# Design review of an antibody Fv against a Brevibacillus SCP2 domain-containing protein

The target was an SCP2 domain-containing protein from Brevibacillus, possibly a single domain of it.

Target sequence: MTVQETMAALADKINANPAGLEGLRAVFHFQLKDSGLFQITFSENAVSVVEGGPDEAACILEMSDSNFIKLVRGELNPTMAFMMGKLKVKGDLGLSLKLQSILQKYQ

Starting Fv, numbered sequentially along each chain: VH: EVQLVQSGAELKKPGESLKISCKASGYRSTNYYIVWVRQMPGEGLEWMGSIYVGNSDTRYSLSFEGRVTFSVDKSTTTAYLQWSSLKVSDSAIYYCARNGRVIYAKGFKNPWGQGTLVTVSS VL: DIVMTQSPSSLSASVGDRVTITCRASQSIGSYLNWYQQKPGKAPKVLIYAASRLNSGIPSRFSGSGSGSHFTLTISSLQPEDFATYYCQENLSKERLTFGQGTKVEIK

Computed backbone of the complex, before any changes:
């Protein structure tokens, strides 16, 4: 699956059963090595995904495309990836932890 | 909430210059394109070109290259569309929009400004 | 440049009718196609994105299908508020918006 397909599938899962968001309201940027910049927005118990970063993000995550796909599938340990420099986080680290918790619920 | 707010209607004569604005209200990001779209009376939507807010990179459609100038003021997050010499045929509604490839649009706001009516008549 | 061709240019229909509008691209655009609705004096509104995905707040009577170069917008049961002009728009390029010429849906 491509990055775009992975994001769309994740958004479908979340929006079909959004209770796992627990009211999260945040904008994330994902800077992916080969696919470029994507924005994921959580608002009003829903998620939206666009290419680019049209809104200001509270949390920016940088990683390879393959590590992004593994992260969504639950095949990447985010703590280990962060310690090894495979996952870089800028901005609100607390939001990155909330995002990891949410991703686990939808794996 | 993020909105694109365009400047008010303009009544001009042929040969006059004009600069209209499109302000991105409610956010600080510069990581997007603003596109300009013309709609002539009773006609469809026509892409004029785009500008990347972050670095002012511009691209014009062939129909508008040399006829208009796009610019952006990053400090106010305002994009501008400008003519040096208006023609009667420039009479139209001009829209700005944030361009981005939408992968999943749950909770999205309309990415278009409200439009600016430009009337050019002798 | 990509040329987007809509058909029909206009149509007349009654409330409750099923309406189908088609859009053809001059080259393959995958699923990078949006459908817009525009009412007089208002900015265009996104109905459908990525060829088939319904935008938030859009009634389920609207649906989109197709990929590659042939796309369809369907309104399953036309309502009074659906009388408007509809545009397809390719979204293959991040910088460019190429529109079809529009389809005006009028009350019979």

Every structure and every verdict on binding below came from a prediction of the interface, and none from a measurement.

## Trial 1: heavy S29R

Heavy S29, in CDR-H1, had no assignable contacts because the starting design could not be placed reliably on the target. With arginine there, the design ranked worse and the swap was dropped. The placement stayed uncertain, leaving no structural explanation.

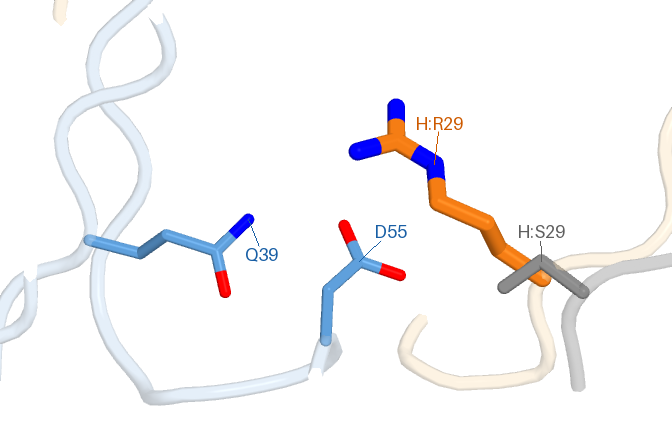
Heavy S29R near target Q39 and D55, with the old binder laid onto the new pose, the old side chain gray, the new one orange and target residues blue. Dashes in these pictures mark polar contacts in a single prediction; the discussion ignores those that don't recur across predictions.

## Trial 2: heavy R101Q

This swap removed a positive charge from CDR-H3 of the starting design, where the partners of heavy R101 were likewise unknown. It was expected to hurt and was set aside. The variant had no dependable pose from which to read a cause.

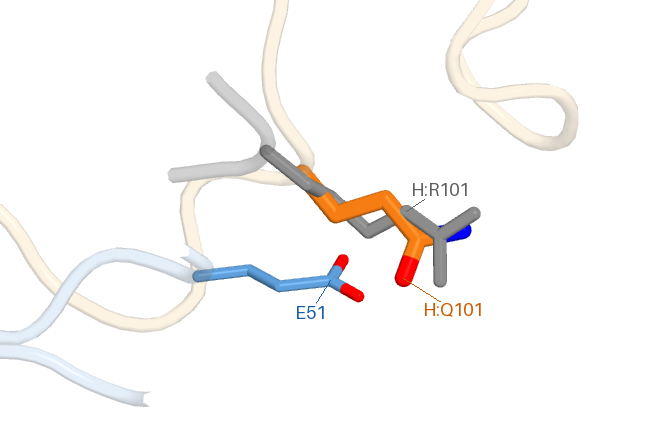
Heavy R101Q beside target E51.

## Trial 3: heavy R28V

Heavy R28 in CDR-H1, also without known partners, became a small, uncharged valine. The modelled interface improved greatly, and this variant became the working design. A well-defined pose emerged, in which heavy V28 only grazed target loop residues P54, D55 and E56. So little contact suggested that the benefit lay in removing the long arginine or in shaping CDR-H1.

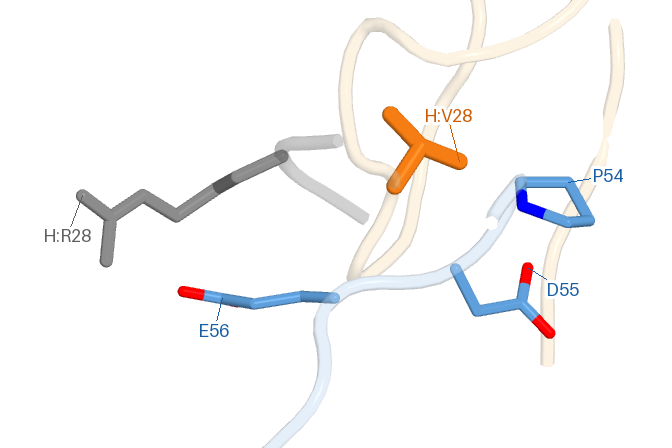
Heavy R28V with target P54, D55 and E56.

## Trial 4: heavy S29V + heavy Y104W

Heavy S29 had hydrogen-bonded to the backbone of target G53 and P54. Heavy Y104, in CDR-H3, had rested against target A11, D12, N15 and V49, with a hydrogen bond to D12 and a main-chain bond to V49.

The pair ranked far worse and was discarded. The binder could no longer be placed reliably. Valine lacked serine's hydroxyl and tryptophan may have been too bulky beside the target helix, but the two effects could not be separated.

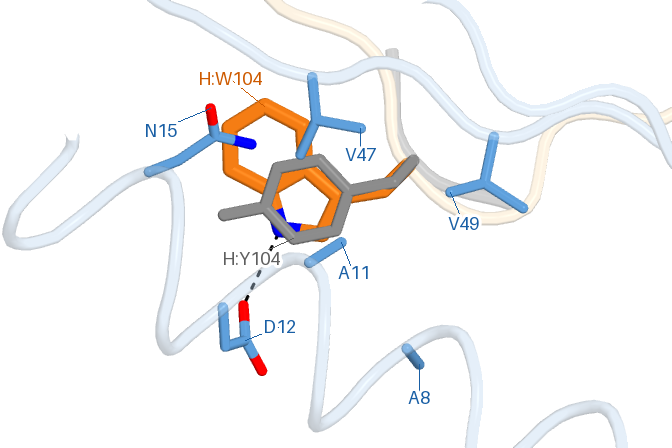
Heavy Y104W among target A8, A11, D12, N15 and V49.

## Trial 5: heavy G100I + light I29V

Neither heavy G100 in CDR-H3 nor light I29 in CDR-L1 had touched the target consistently. Together the swaps were predicted to stabilize the complex greatly, and both were kept.

Heavy I100 settled against target V50 and P54, while light V29 stayed out of contact. Heavy N31 lost its contact with target G53, heavy R98 its packing against P54, and light R53 its salt bridge to D12. Covering a hydrophobic patch that glycine could not reach probably outweighed these losses, although neither swap was tested alone.

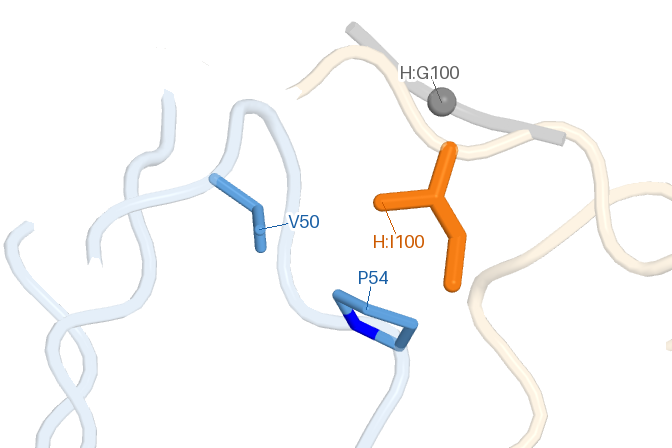
Heavy G100I with target V50 and P54.

## Trial 6: heavy Y104V + heavy F108Y + light E95S

Heavy Y104 had spanned target A11, D12, N15 and V49, and heavy F108, also in CDR-H3, had leaned on target V50. Light E95 in CDR-L3 had no regular partner. The combination ranked better, so all three swaps entered the working design.

Heavy V104 nestled against target A8, A11 and V49, keeping the main-chain bond to V49. Heavy Y108 reached target S48 as well as V50, and light S95 remained off the interface. Target D12, no longer bonded to the tyrosine, regained its salt bridge with light R53. A closer hydrophobic fit was a plausible cause, but this trial did not isolate it.

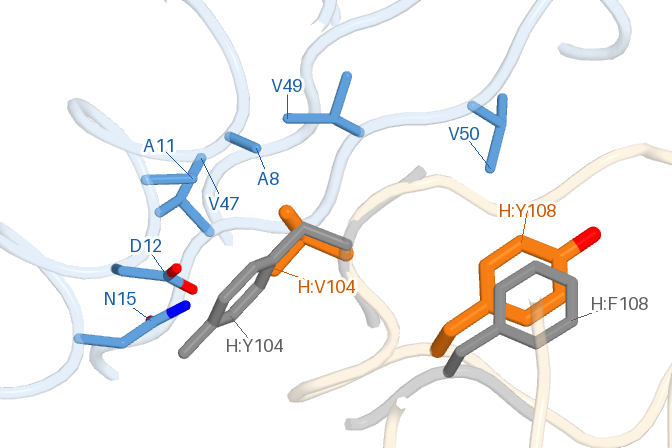
Heavy Y104V + heavy F108Y with target A8, A11, D12, V49 and V50.

## Trial 7: heavy S29R

In the working design, heavy S29 had bonded to the backbone of target G53 and P54 and touched D55. Arginine left the ranking essentially unchanged, and serine stayed.

Heavy R29 kept bonds to target G53 and P54 and added a hydrogen bond to target H29 and contact with E56. Heavy R98, however, lost its bond to the target P54 backbone, so gains and losses may have cancelled. The contrast with trial 1 suggested that this swap's effect depended on the surrounding design.

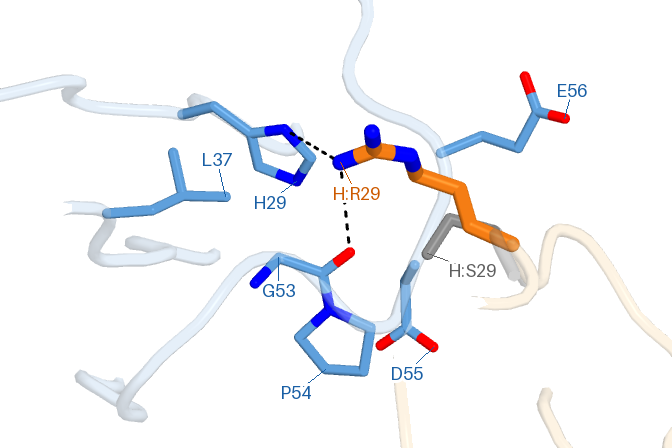
Heavy S29R with target H29, G53, P54, D55 and E56.

## Trial 8: heavy S29L + heavy I103V + light R53Y

Heavy S29 had held the target loop at G53 and P54, and heavy I103 in CDR-H3 had lain against target Q4, F38, V49 and E51. Light R53, in CDR-L2, had formed the salt bridge to target D12. The modelled interface deteriorated sharply, and none of the swaps was kept.

Of serine's hydrogen bonds, heavy L29 retained only the main-chain one to target P54, and heavy R98 lost its own bond to that residue. Heavy V103 fell short of target F38 and E51, while light Y53 offered D12 a hydrogen bond without a complementary charge. Any of these changes could have contributed.

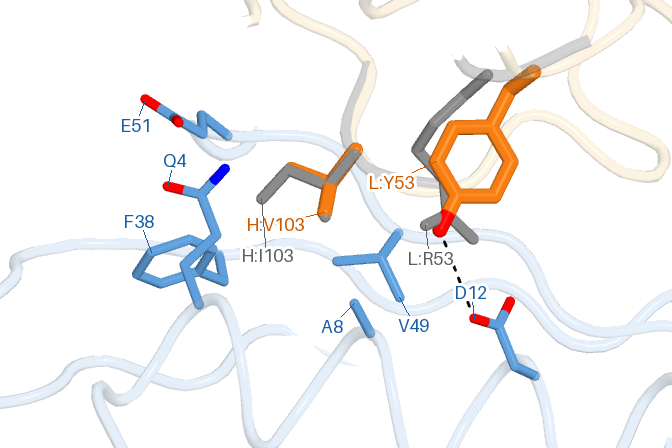
Heavy I103V + light R53Y with target Q4, D12, F38, V49 and E51.

## Trial 9: heavy Y27F

Heavy Y27 in CDR-H1 had made a main-chain hydrogen bond with target E56. Removing its hydroxyl was predicted to destabilize the complex, so tyrosine was retained.

Heavy F27 made no lasting contact. Heavy S29 lost its main-chain bond to target P54 and its contact with D55, and heavy Y32 came away from P54, though heavy V28 and I103 picked up contacts. Since the bond to E56 had not used the hydroxyl, that group probably acted indirectly by supporting the shape of CDR-H1.

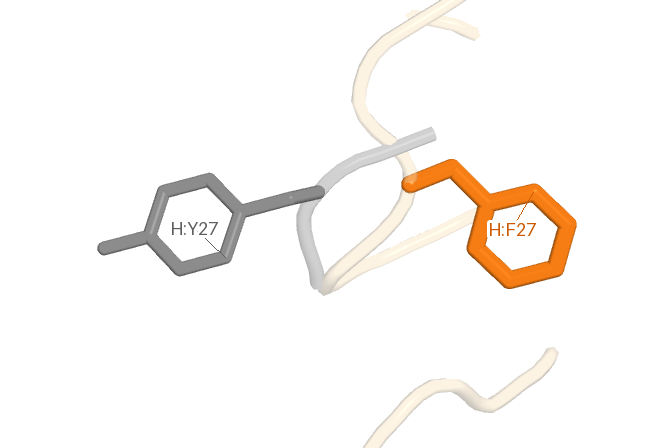
Heavy Y27F, with the old binder laid onto the new pose and no target residue near enough to draw.

## Trial 10: heavy V102D + heavy Y108W

Heavy V102 and Y108 had both touched target V50, with the tyrosine also meeting S48. This variant ranked far worse and was abandoned. No reliable pose remained. A charge beside hydrophobic V50 could have been costly, as could the larger ring, and the trial did not distinguish them.

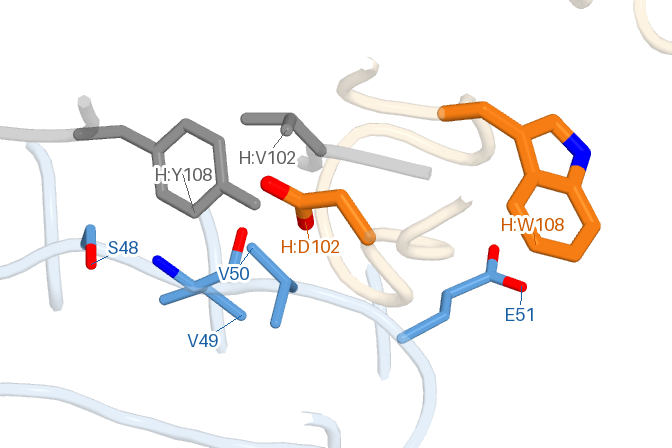
Heavy V102D + heavy Y108W laid onto the earlier design's pose, with target S48, V49, V50 and E51.

## Trial 11: heavy Y108L

Here the heavy Y108 ring, which had covered target S48 and V50, was the only side chain replaced. The swap was expected neither to help nor to hurt, and the working design kept tyrosine.

Heavy L108 had no persistent contact. Heavy I103 traded target Q4 for A8, and heavy V104 lost its packing against V49. The ring's contacts therefore appeared dispensable in this setting.

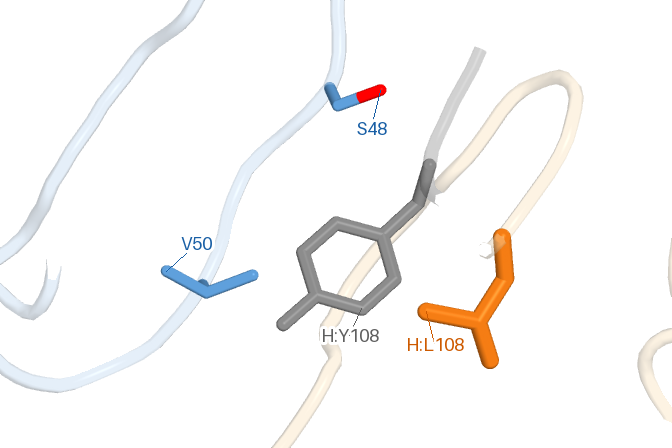
Heavy Y108L with target S48 and V50.

## Trial 12: heavy Y32I + heavy I100L + heavy V104L

Heavy Y32 in CDR-H1 had touched target P54, heavy I100 had bridged V50 and P54, and heavy V104 had sat against A8, A11 and V49. The three swaps were predicted to destabilize the complex severely and were rejected.

Heavy I32 still met target P54, but heavy L100 lost V50, and heavy L104 exchanged its packing against A8 and V49 for D12. Heavy Y27 and R98 lost their bonds to the target loop, which new contacts from heavy Y27 and N31 evidently did not offset. Side-chain shape seemed to matter beyond hydrophobicity, though no single swap could be blamed.

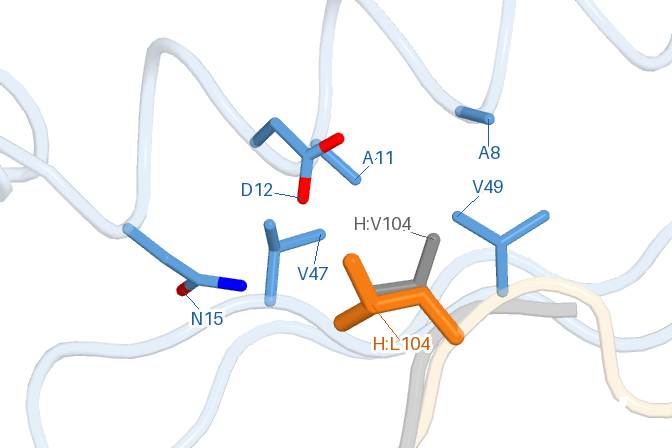
Heavy V104L with target A8, A11, D12 and V49.

## Trial 13: heavy V104Y

This swap restored the original tyrosine where heavy V104 had contacted target A8, A11 and V49. The design ranked far worse, and valine stayed.

Heavy Y104 hydrogen-bonded to target D12 and touched A11 and N15, but did not pack against A8 or V49. Heavy Y27 and R98 lost their bonds to the target backbone, and heavy K106 lost target N15. The large ring probably fitted poorly between helix and strand and shifted the binder. As a lone reversal, it supported a role for heavy Y104V in the gain of trial 6.

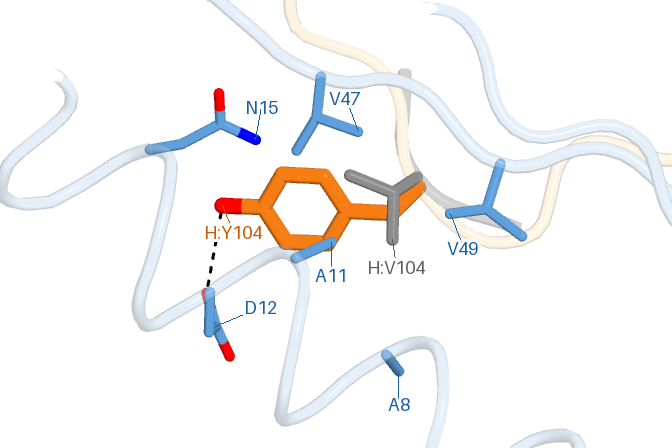
Heavy V104Y with target A8, A11, D12, N15 and V49.

## Trial 14: heavy V53P

Heavy V53, in CDR-H2, had made no sustained contact with the target. With proline the modelled interface improved, and the swap was carried forward. Heavy P53 also stayed off the target, so contacts did not explain the gain. Proline may have stiffened CDR-H2 in a useful shape.

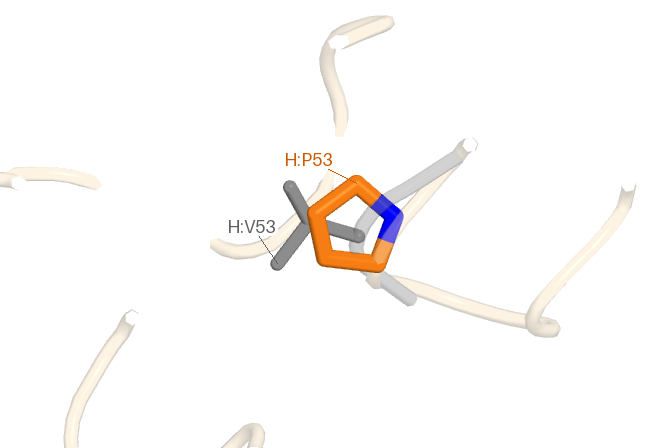
Heavy V53P, with no target residue close enough to show.

## Trial 15: heavy V104S

A small polar side chain replaced heavy V104, which had occupied the space beside target A8, A11 and V49. The change was expected to hurt and was not adopted.

Heavy S104 kept target A8 and the main-chain bond to V49, and gained a hydrogen bond to D12. It gave up the packing against A11 and V49, however, and heavy Y108 lost its contacts. As with tyrosine, a bond to D12 seemed a poor substitute for a compact hydrophobic fit.

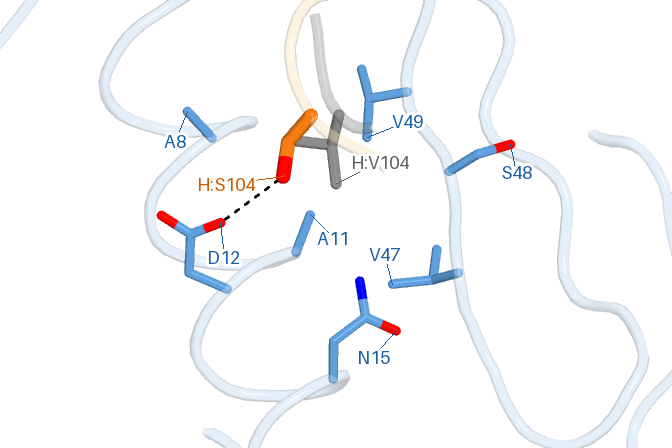
Heavy V104S with target A8, A11, D12 and V49.

## Trial 16: heavy Y32K

The ring of heavy Y32 had rested on target P54. Lysine ranked far worse, leaving the working design as it was.

Heavy K32 still reached target P54, and light Y32 gained a hydrogen bond to target Q4. Yet heavy Y27 lost its bond to target E56, and heavy S29 its bond to G53 and its main-chain bond to P54. An aromatic ring against the proline probably held CDR-H1 in register better than a flexible, charged chain did.

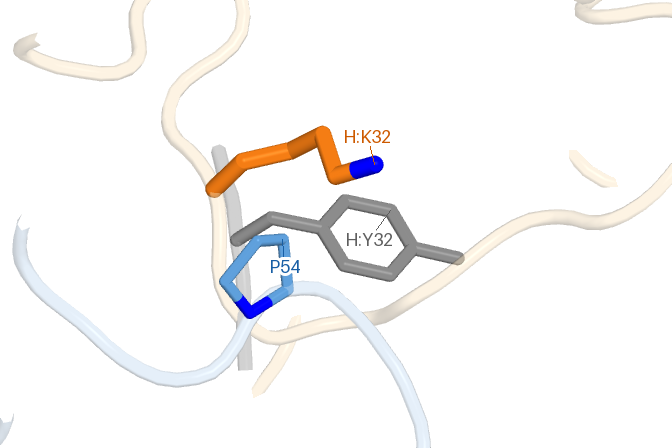
Heavy Y32K beside target P54.

## Trial 17: heavy R98K + heavy V104L + heavy K106D

In CDR-H3, heavy R98 had bonded to the target P54 backbone and formed a salt bridge with D55. Heavy V104 had touched target A8, A11 and V49, and heavy K106 had lain along N15 and A46. The modelled interface deteriorated greatly, and the set was dropped.

Heavy K98 and D106 both disengaged, heavy L104 again shifted toward target D12, and heavy Y27 and S29 lost bonds to the target loop. Lysine may have been unable to reproduce arginine's spread of hydrogen bonds, but its share of the loss was unknown.

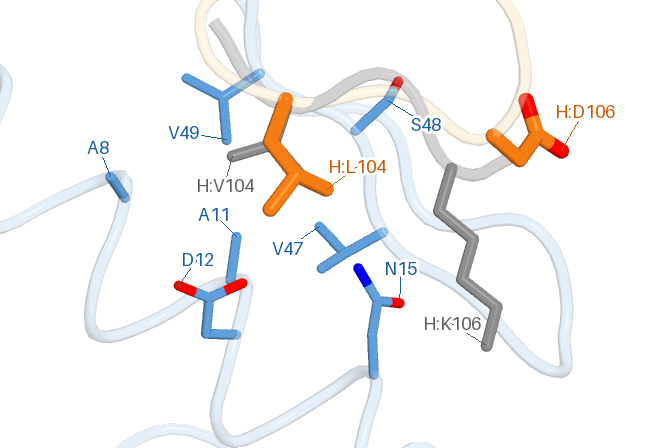
Heavy V104L + heavy K106D with target A8, A11, D12, N15 and V49.

## Trial 18: heavy V28K + heavy I103V

Heavy V28 had only brushed target P54, D55 and E56, whereas heavy I103 had pressed against Q4, F38, V49 and E51. The pair ranked worse and was not kept.

Heavy K28 found no stable partner despite the acidic residues nearby, and heavy V103 again missed target F38 and E51. Heavy Y27 and S29 lost their main-chain bonds to the target. Either a disturbed CDR-H1 or the reduced hydrophobic contact could have been responsible.

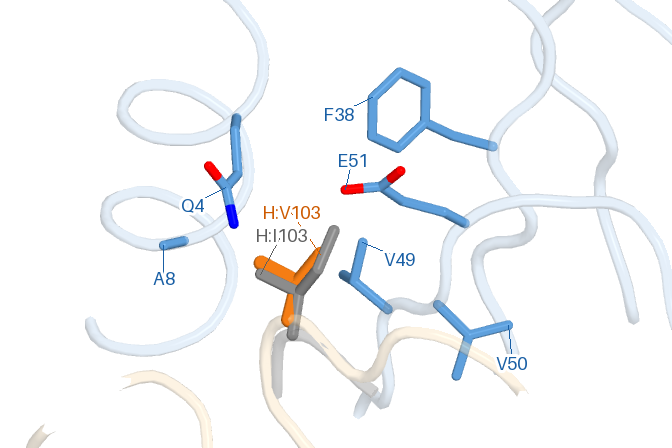
Heavy I103V with target Q4, F38, V49 and E51.

## The final design and what the predictions favored

The best design was the one from trial 14, which ranked far better than the start and had a confidently predicted interface. It carried heavy R28V + V53P + G100I + Y104V + F108Y and light I29V + E95S.

Final sequence: VH: EVQLVQSGAELKKPGESLKISCKASGYVSTNYYIVWVRQMPGEGLEWMGSIYPGNSDTRYSLSFEGRVTFSVDKSTTTAYLQWSSLKVSDSAIYYCARNIRVIVAKGYKNPWGQGTLVTVSS VL: DIVMTQSPSSLSASVGDRVTITCRASQSVGSYLNWYQQKPGKAPKVLIYAASRLNSGIPSRFSGSGSGSHFTLTISSLQPEDFATYYCQENLSKSRLTFGQGTKVEIK

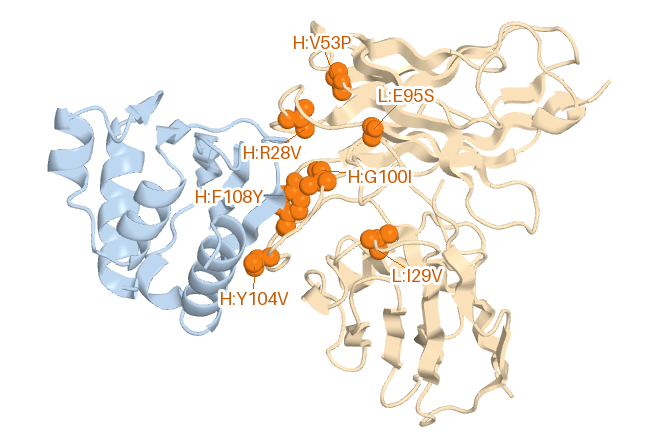
The whole final complex, with the target pale blue, the binder pale orange and side chains that differ from the start as orange spheres.

The predictions favored a CDR-H3 running along the target strand, with main-chain bonds from heavy R101 to target E51 and from heavy I103 and V104 to target V49. The clearest preference was for a compact hydrophobic side chain at heavy 104, where valine outranked both tyrosine and serine. Heavy I100 and V102 over target V50, and heavy I103 reaching target F38, also appeared well suited, although that evidence came from combined swaps.

Along the target loop from G53 to E56, the predictions favored tyrosines at heavy 27 and 32 and valine over arginine at heavy 28. Heavy 29 appeared to suit a hydrogen-bond donor, either serine or, once the pose was established, arginine. Modelled salt bridges surrounded these contacts, joining heavy R98, R101 and K109 to target D55, E51 and E44, respectively, and light R53 to target D12. Proline was preferred at heavy 53, while heavy 108 tolerated leucine.

The changes to avoid, by these predictions, were bulky or polar side chains at heavy 104 and swaps that loosened the main-chain bonds of CDR-H1. Less certainly, they also included shortening heavy I103, placing leucine at heavy 100 or 104, and adding acidic residues to CDR-H3.